# Fitting a nanobody to a GIY-YIG nuclease family protein

A proline sits near the start of a helix on our target, a GIY-YIG nuclease family protein from the Terrabacteria group. Its rigid ring offers a small nonpolar surface, and the starting nanobody settles around it with its framework and CDR3, the third of its binding loops.

Target sequence: MKGRVRGMEELLEKVNKLPEEPGVYLFKDDAGQVLYVGKAVSLRHRVRSYFQGSQSPKVLALLEKARDLAYIVTANEVEALVLEANLIKQHRPRYNVVLKDDKTYPY

Starting nanobody: EVQLQASGGGLVQAGGSLRLSCAASRSISSMMVMGWYRQAPGKQRELVASILRNGFINYPDSVKGRFAISRDNAENTVYLQMNSLKPEDTAVYYCNTVDDLDEEFWGQGTQVTVSS

Predicted starting complex, target first:
């Protein structure tokens, strides 16, 4: 852990305790504002992947702002898809817009 | 707008080291993300190192333990120290930043060629 310790460590601890269940996850900032809503077949696997491997610059920007994680387990992927859509409409998270338009350029 | 100037590439033998520099035209202390990406011919661009404003650093497994990203806010420069270089590291390396308005900027690439 280089530089920032407590906020990122607490977030990673929550990520490691996520269930291997389908559902919807919400990244939140330090004020509790929803930054991003996503769905997963496995909440643990999907959310953990944000902190591993190769990520786009704007995904990294999301992670810089994220301070908290919430999730809702659903019965299946279809329920997760519907719930995700409803939560996106409800919260209008900035990074659902920003990441939808994300592109990586060589210059 | 932020202008990024990447430098330090070159030809090096396998097992060697290079240090890349990325100088920014504005203060980097407010940038949410600074990163290095690489693209080899016929491959997609991939992240090789990132440093967040809050200090969190990430490397993919392919370079972990061999590459080190650092920044010098006073010089507005981000560095990539590349050690134990392999022919597979041959690529054009690009530096990148995302500012506090979520605008991303890319530098010109610098070629790194690792010969066997």
């Amino acid at each position: 852990m280089k530089g920032r310790v407590r906020g990122m460590e607490e977030l990673l601890e929550k990520v490691n305790k996520l269930p291997e269940e389908p559902g919807v996850y919400l990244f939140k900032d330090d004020a509790g504002q929803v930054l991003y809503v996503g769905k997963a077949v496995s909440l643990r696997h999907r959310v953990r992947s944000y902190f591993q491997g190769s990520q786009s610059p704007k995904v990294l920007a999301l992670l810089e702002k994220a301070r908290d994680l919430a999730y809702i387990v659903t019965a299946n992927e279809v329920e997760a898809l519907v719930l995700e859509a409803n939560l996106i409409k409800q919260h209008r998270p900035r990074y659902n817009v920003v990441l939808k338009d994300d592109k990586t350029y060589p210059y | 707008e932020v202008q990024l100037q990447a430098s330090g590439g070159g030809l090096v033998q396998a097992g060697g080291s290079l240090r890349l520099s990325c100088a920014a035209s504005r203060s980097i202390s407010s940038m949410m993300v600074m990163g290095w990406y690489r693209q080899a011919p016929g491959k997609q661009r991939e992240l090789v190192a990132s440093i967040l404003r809050n200090g969190f650093i990430n490397y993919p497994d392919s370079v972990k333990g061999r590459f080190a990203i650092s920044r010098d806010n006073a010089e507005n420069t981000v560095y990539l120290q590349m050690n134990s270089l392999k022919p597979e590291d041959t690529a054009v390396y690009y530096c990148n930043t995302v500012d506090d308005l979520d605008e991303e900027f890319w530098g010109q690439g610098t070629q790194v060629t690792v010969s066997s």

Every structure here is computed, and every verdict on binding is a prediction rather than a measurement. Residues are numbered sequentially along each chain, with no antibody numbering scheme, which makes that proline the target's Pro57. Each round edits the best design so far, and only improvements carry forward.

## CDR2 and the surface around Pro57

Round 1. Where does Asn58Ser, in the binder's CDR2, belong: stronger binder, weaker binder, or no change?

Prediction: no change. Asn58 donates a hydrogen bond to the backbone of the target's Gly53, while the shorter serine finds no lasting partner. The binder's Asn54 gains a backbone hydrogen bond to the target's Arg4, which may offset the loss. Asn58 stays.

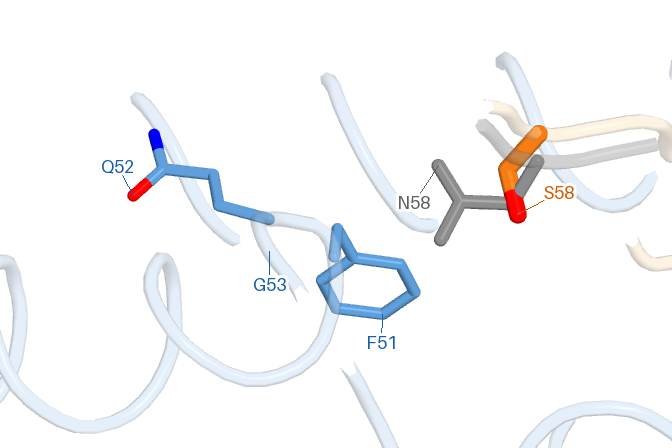
Asn58Ser, with the old side chain in gray, the new one in orange, and the target's Phe51, Gln52 and Gly53 in blue. In every panel, a dashed line is a polar contact in that particular model; the discussion ignores those that don't recur across predictions.

Round 2. Does the CDR3 variant Val98Trp hold the target more tightly?

Prediction: seemingly not; its grip loosens greatly. The binder's Val98 rests against the target's Pro57 and Ala61. With tryptophan there, the nanobody cannot be placed on the target with confidence, so there are no new contacts to interpret. The likeliest reason is that the large indole ring does not fit against the helix.

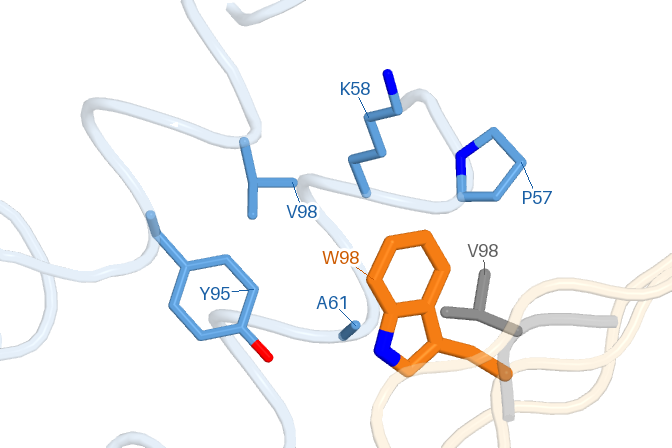
Val98Trp in the binder, beside the target's Pro57, Lys58 and Ala61.

## Around the target's Glu64

Round 3. What does Arg53Lys, in CDR2, do to binding?

Prediction: nothing notable; binding holds steady. Lysine still lies against the target's Glu64 but lacks arginine's salt bridge, and the binder's Leu52 loses the target's Leu63. In exchange, the binder's Asn54 makes a backbone hydrogen bond to Glu64, and its Asp102 reaches the target's Val98. The changes appear to cancel, and Arg53 stays.

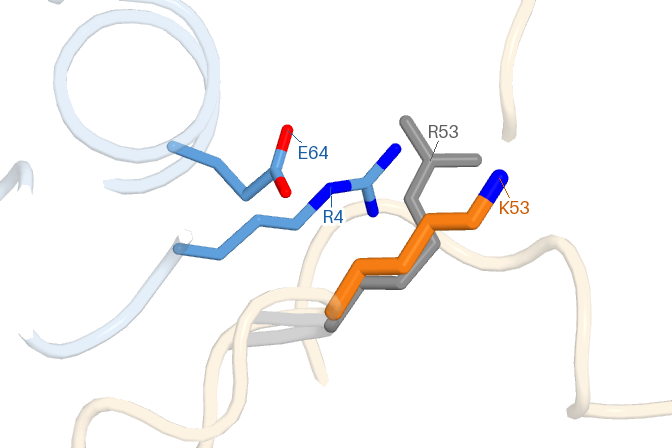
Arg53Lys with the target's Arg4 and Glu64.

Round 4. If Met32Leu goes into CDR1, is the complex more or less stable?

Prediction: more stable. Methionine lies along the target's Glu64 and Lys65. Leucine keeps both contacts and adds Ala61, one helical turn away. Even charged residues have nonpolar stems, and a branched leucine probably fits the surface formed by those stems and the alanine more snugly. Leu32 joins the best design so far.

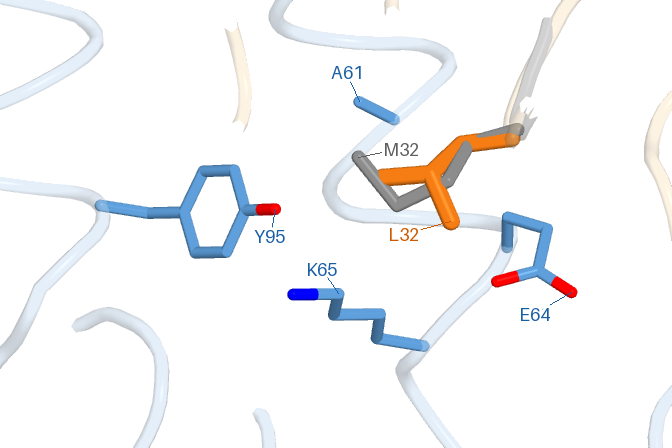
Met32Leu with the target's Ala61, Glu64, Lys65 and Tyr95.

## The edges of the interface

Round 5. Does Asn58Leu, in CDR2, make the association less stable?

Prediction: no, it becomes more stable. In the best design so far, Asn58 only grazes the target's Phe51 and Gly53. Leucine settles against Gln52 and Gln55 in the target's loop, and the binder's Pro60 comes into contact with Gly53. Since serine brings no gain here, the benefit plausibly comes from leucine's larger nonpolar surface. Leu58 carries forward alongside Leu32.

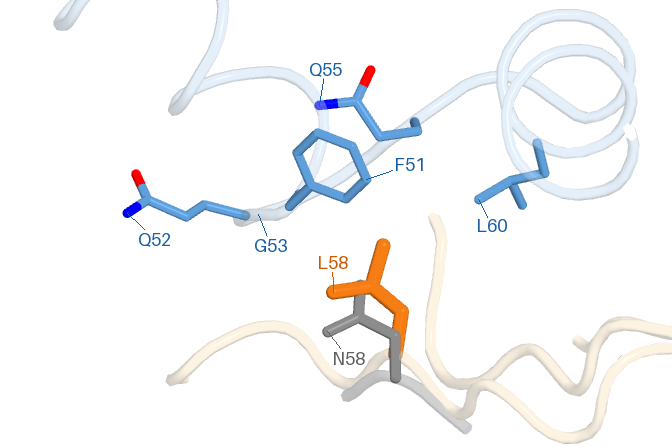
Asn58Leu with the target's Phe51, Gln52, Gly53 and Gln55.

Round 6. Does Asp100Glu, in CDR3, give a stronger binder, a weaker binder, or no change?

Prediction: no change. Asp100 has no consistent contact with the target. Glutamate carries the same charge one carbon farther out, yet only brushes the target's Lys65 and forms no salt bridge. The edit is dropped.

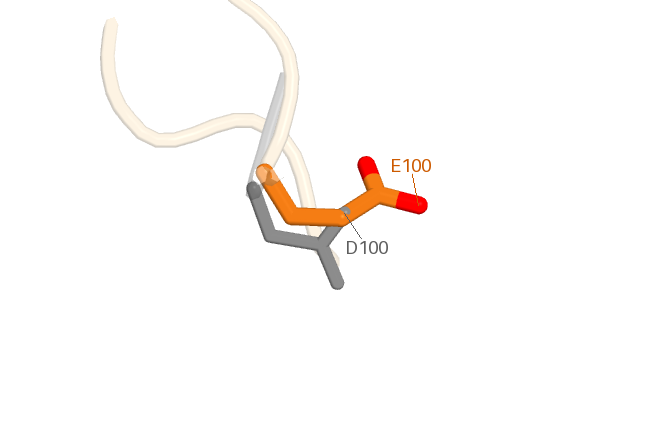
Asp100Glu, with no target residue near enough to be drawn.

## The helix face from Pro57 to Lys65

Round 7. With both Leu32His and Val33Met in CDR1, does the nanobody hold on more tightly?

Prediction: seemingly not; its grip stays similar. Histidine keeps leucine's contacts with the target's Ala61 and Lys65, and meets Glu64 through a hydrogen bond. Methionine keeps valine's contact with the target's Leu60 but trades Ala61 for Pro57. Elsewhere, the binder's Asp102 stops packing against the target's Tyr95. Both edits could be neutral, or one could mask the other. Neither is kept.

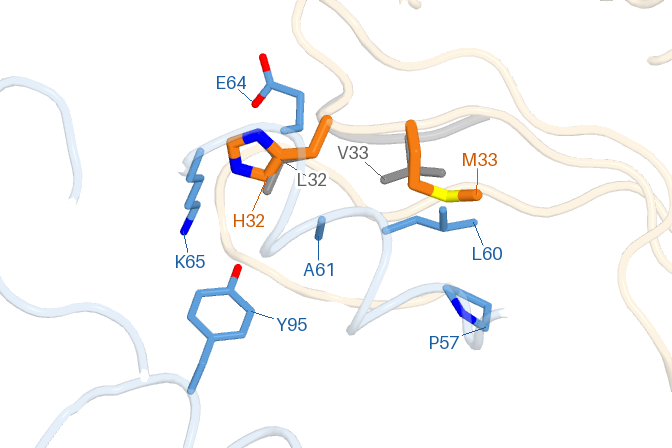
Leu32His and Val33Met with the target's Pro57, Leu60, Ala61, Glu64 and Lys65.

Round 8. What do Val98Leu and Glu104Asp, both in CDR3, do to binding?

Prediction: they weaken it sharply. Leucine retains valine's contacts with the target's Pro57 and Ala61 and adds Lys58. The binder's Glu104 lies across Pro57 and Lys58, whereas the shorter aspartate hardly reaches the lysine. The binder's Leu32 also loses Ala61. Extra bulk at position 98 may push the helix away, lost reach at 104 may matter, or both. The original residues stay.

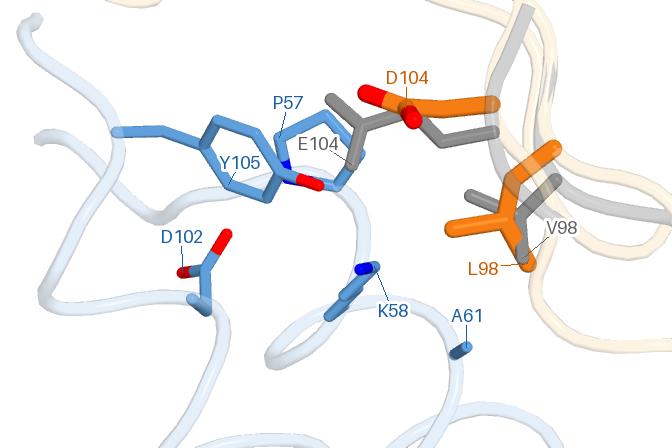
Val98Leu and Glu104Asp with the target's Pro57, Lys58, Ala61 and Asp102.

## The patch around the target's Met8

Round 9. With Phe56Tyr in CDR2, is the complex more or less stable?

Prediction: about equally stable. Phenylalanine leans on the target's Met8. Tyrosine does too, and it also touches the target's Leu12 and Phe51. Either ring seems to suit this nonpolar patch, and the added contacts bring no clear gain. Phe56 remains in the best design so far.

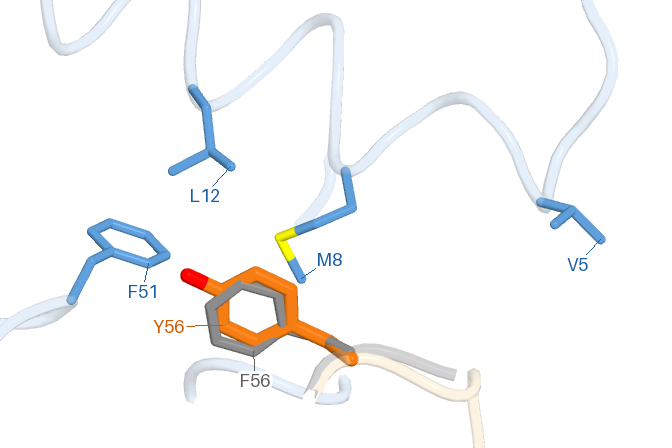
Phe56Tyr with the target's Val5, Met8, Leu12 and Phe51.

Round 10. Does pairing Leu32Met in CDR1 with Leu52Phe in CDR2 make the association less stable?

Prediction: yes, it becomes less stable. Phenylalanine keeps Leu52's contacts with the target's Leu60, Leu63 and Glu64 and adds Met8, while the binder's Phe56 gains the target's Leu12. However, binder positions 32 and 33 both lose the target's Ala61, and the binder's Pro60 loses Gly53. Undoing round 4 could account for the decline, so Leu52Phe cannot be judged separately. Both edits are dropped.

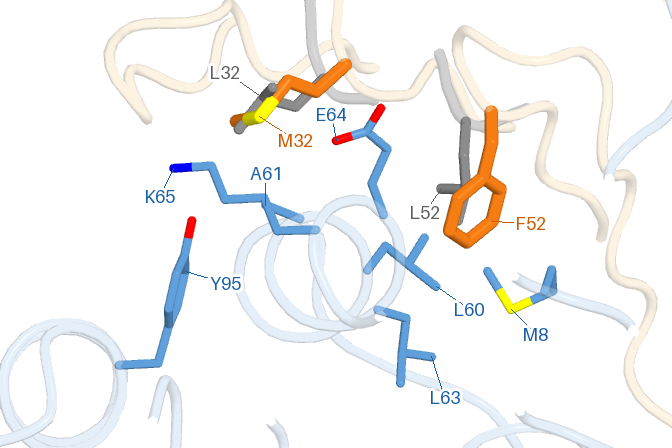
Leu32Met and Leu52Phe with the target's Met8, Leu60, Ala61, Leu63 and Glu64.

Round 11. How should Phe56Ile in CDR2 plus Leu101Phe in CDR3 be sorted: stronger binder, weaker binder, or no change?

Prediction: weaker binder. Isoleucine still touches the target's Met8. Binder position 101 still hydrogen-bonds to the target's Arg94 through its backbone, which the new side chain leaves intact. The contacts do not explain the loss, and neither edit is kept.

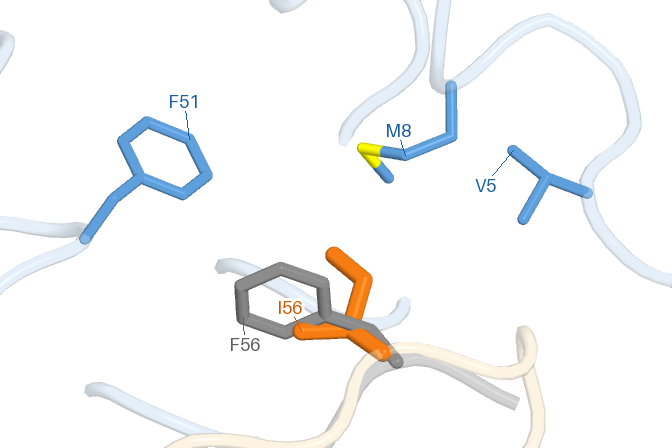
Phe56Ile with the target's Val5, Met8 and Phe51.

## Along CDR3

Round 12. Does the binder's Asp102Val variant grip the target more tightly?

Prediction: seemingly not; its hold is much the same. Aspartate lies against the target's Arg94 and Tyr95, with a salt bridge to the first and a hydrogen bond to the second. Valine keeps only the packing against Tyr95. Polar groups must shed water to pair up, which may be why these bonds seem to add so little. Asp102 stays.

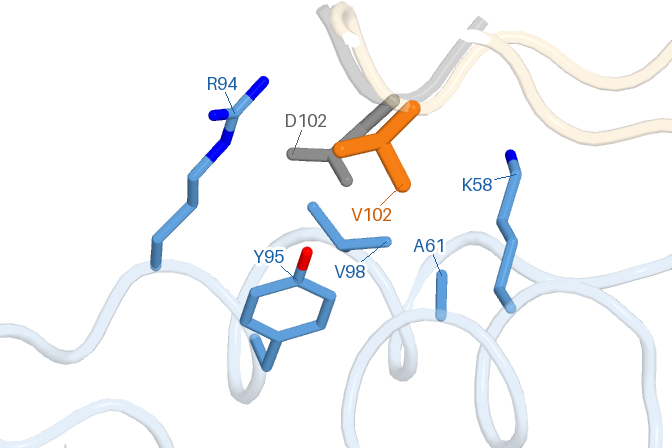
Asp102Val in the binder, near the target's Lys58, Arg94 and Tyr95.

Round 13. What does Asn96Tyr, at the base of CDR3, do to binding?

Prediction: it weakens binding. Both side chains touch the target's Pro57, but with tyrosine the binder's Leu47 loses the target's Leu60, and the binder's Pro60 loses Gly53. The bulky ring may wedge the framework away from the target. Asn96 is retained.

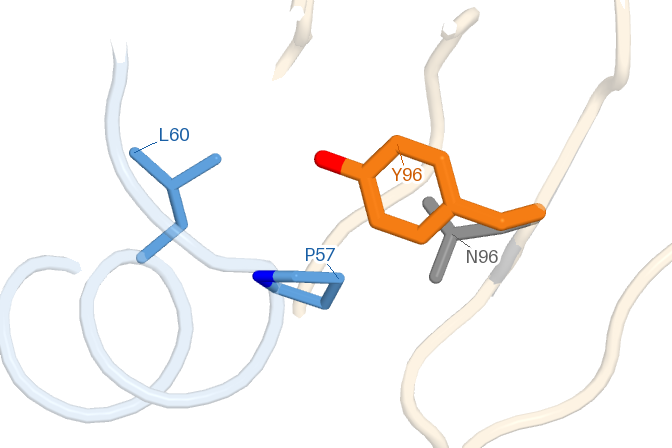
Asn96Tyr with the target's Pro57 and Leu60.

## CDR2 and the target's N-terminal region

Round 14. If Phe56Val and Leu58Ser both go into CDR2, is the complex more or less stable?

Prediction: less stable. The nanobody shifts on the target. Valine meets the target's Val5 in place of Met8, and serine gives up Gln52 and Gln55 for a faint touch on Lys2. The binder's Leu52 loses the target's Leu60 and Leu63, and its Leu32 loses Glu64. Shrinking both side chains probably removes support that holds CDR2 in place, though their separate shares are unknown. The pair is discarded.

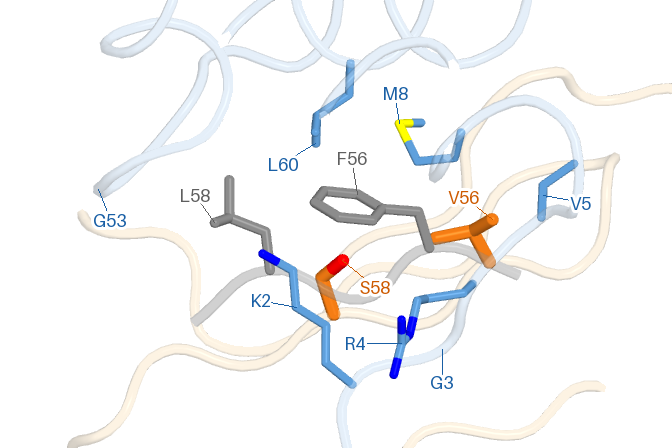
Phe56Val and Leu58Ser with the target's Lys2, Val5, Met8 and Gly53.

Round 15. Do Asn54Arg and Phe56Tyr, together in CDR2, make the association less stable?

Prediction: no, it becomes more stable. Asn54 only skims the target, whereas arginine lies against the target's Val5, Met8, Glu64 and Arg67. It hydrogen-bonds to the backbone of Leu63 and Ala66 and forms a salt bridge with Glu64, apparently tolerating the nearby positive charge of Arg67. The backbones of binder residues 53 and 54 also bond to Glu64.

Tyr56 keeps the contact with Met8 and adds the target's Phe51. Farther off, the binder's Asp102 gains a salt bridge to the target's Lys65, while its Val33 loses Ala61. Because Phe56Tyr alone changes little in round 9, arginine is the likely source of the gain, though it may depend on the tyrosine. Both edits carry forward.

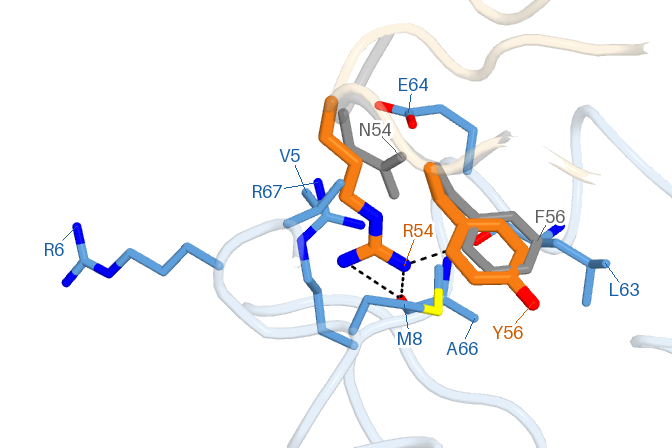
Asn54Arg and Phe56Tyr with the target's Val5, Met8, Leu63, Glu64, Ala66 and Arg67.

## CDR1 at the target's Leu60

Round 16. Which bin fits Val33Glu, in CDR1: stronger binder, weaker binder, or no change?

Prediction: a much weaker binder. Valine sits against the target's Leu60, but glutamate finds no stable contact, and the nanobody moves. The binder's Leu47 loses Leu60, its Pro60 loses Gly53, and its Asp102 loses the salt bridge to Lys65. Methionine is tolerated here within the round 7 pair, so the likely problem is burying a charge against a nonpolar surface. Val33 stays.

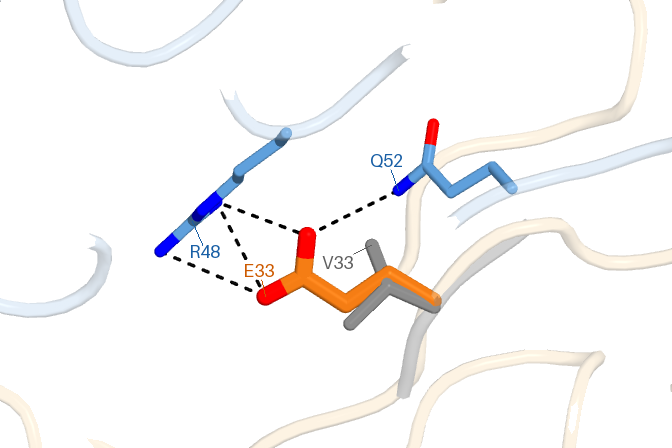
Val33Glu, with the old binder laid onto the new pose and the target's Arg48 and Gln52 drawn.

## The whole interface

The best design overall comes from round 15 and carries Met32Leu, Asn54Arg, Phe56Tyr and Asn58Leu. It is predicted to bind far better than the starting nanobody, and its interface is modelled with confidence.

Final sequence: EVQLQASGGGLVQAGGSLRLSCAASRSISSMLVMGWYRQAPGKQRELVASILRRGYILYPDSVKGRFAISRDNAENTVYLQMNSLKPEDTAVYYCNTVDDLDEEFWGQGTQVTVSS

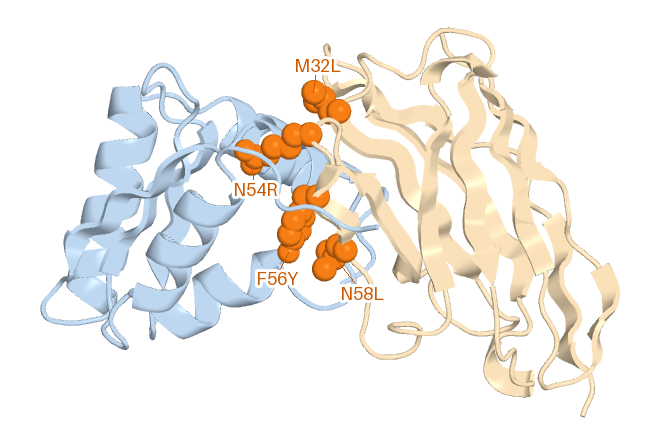
The final complex, with the target in pale blue, the binder in pale orange, and side chains that differ from the start as orange spheres.

The predictions favor compact nonpolar side chains along the target helix running from Pro57 to Lys65. The binder's Leu32, Val33, Leu52 and Val98 cover this face, while its Tyr37, Asn96, Glu104 and Trp106 help enclose the proline. On the preceding target loop, leucine at binder position 58 fares better than asparagine or serine.

Where the helix ends, they favor a long, positive side chain at binder position 54 that reaches both Glu64 and the target's backbone, accompanied by an aromatic ring at 56 against Met8. The salt bridges from binder positions 53 and 102 appear individually dispensable in the designs where they are tested.

The predictions argue against a negative charge at binder position 33, large rings at 96 or 98, combining a longer side chain at 98 with a shorter one at 104, and shrinking 56 and 58 together. This target seems to have room for a longer side chain near Glu64, and very little to spare around Pro57.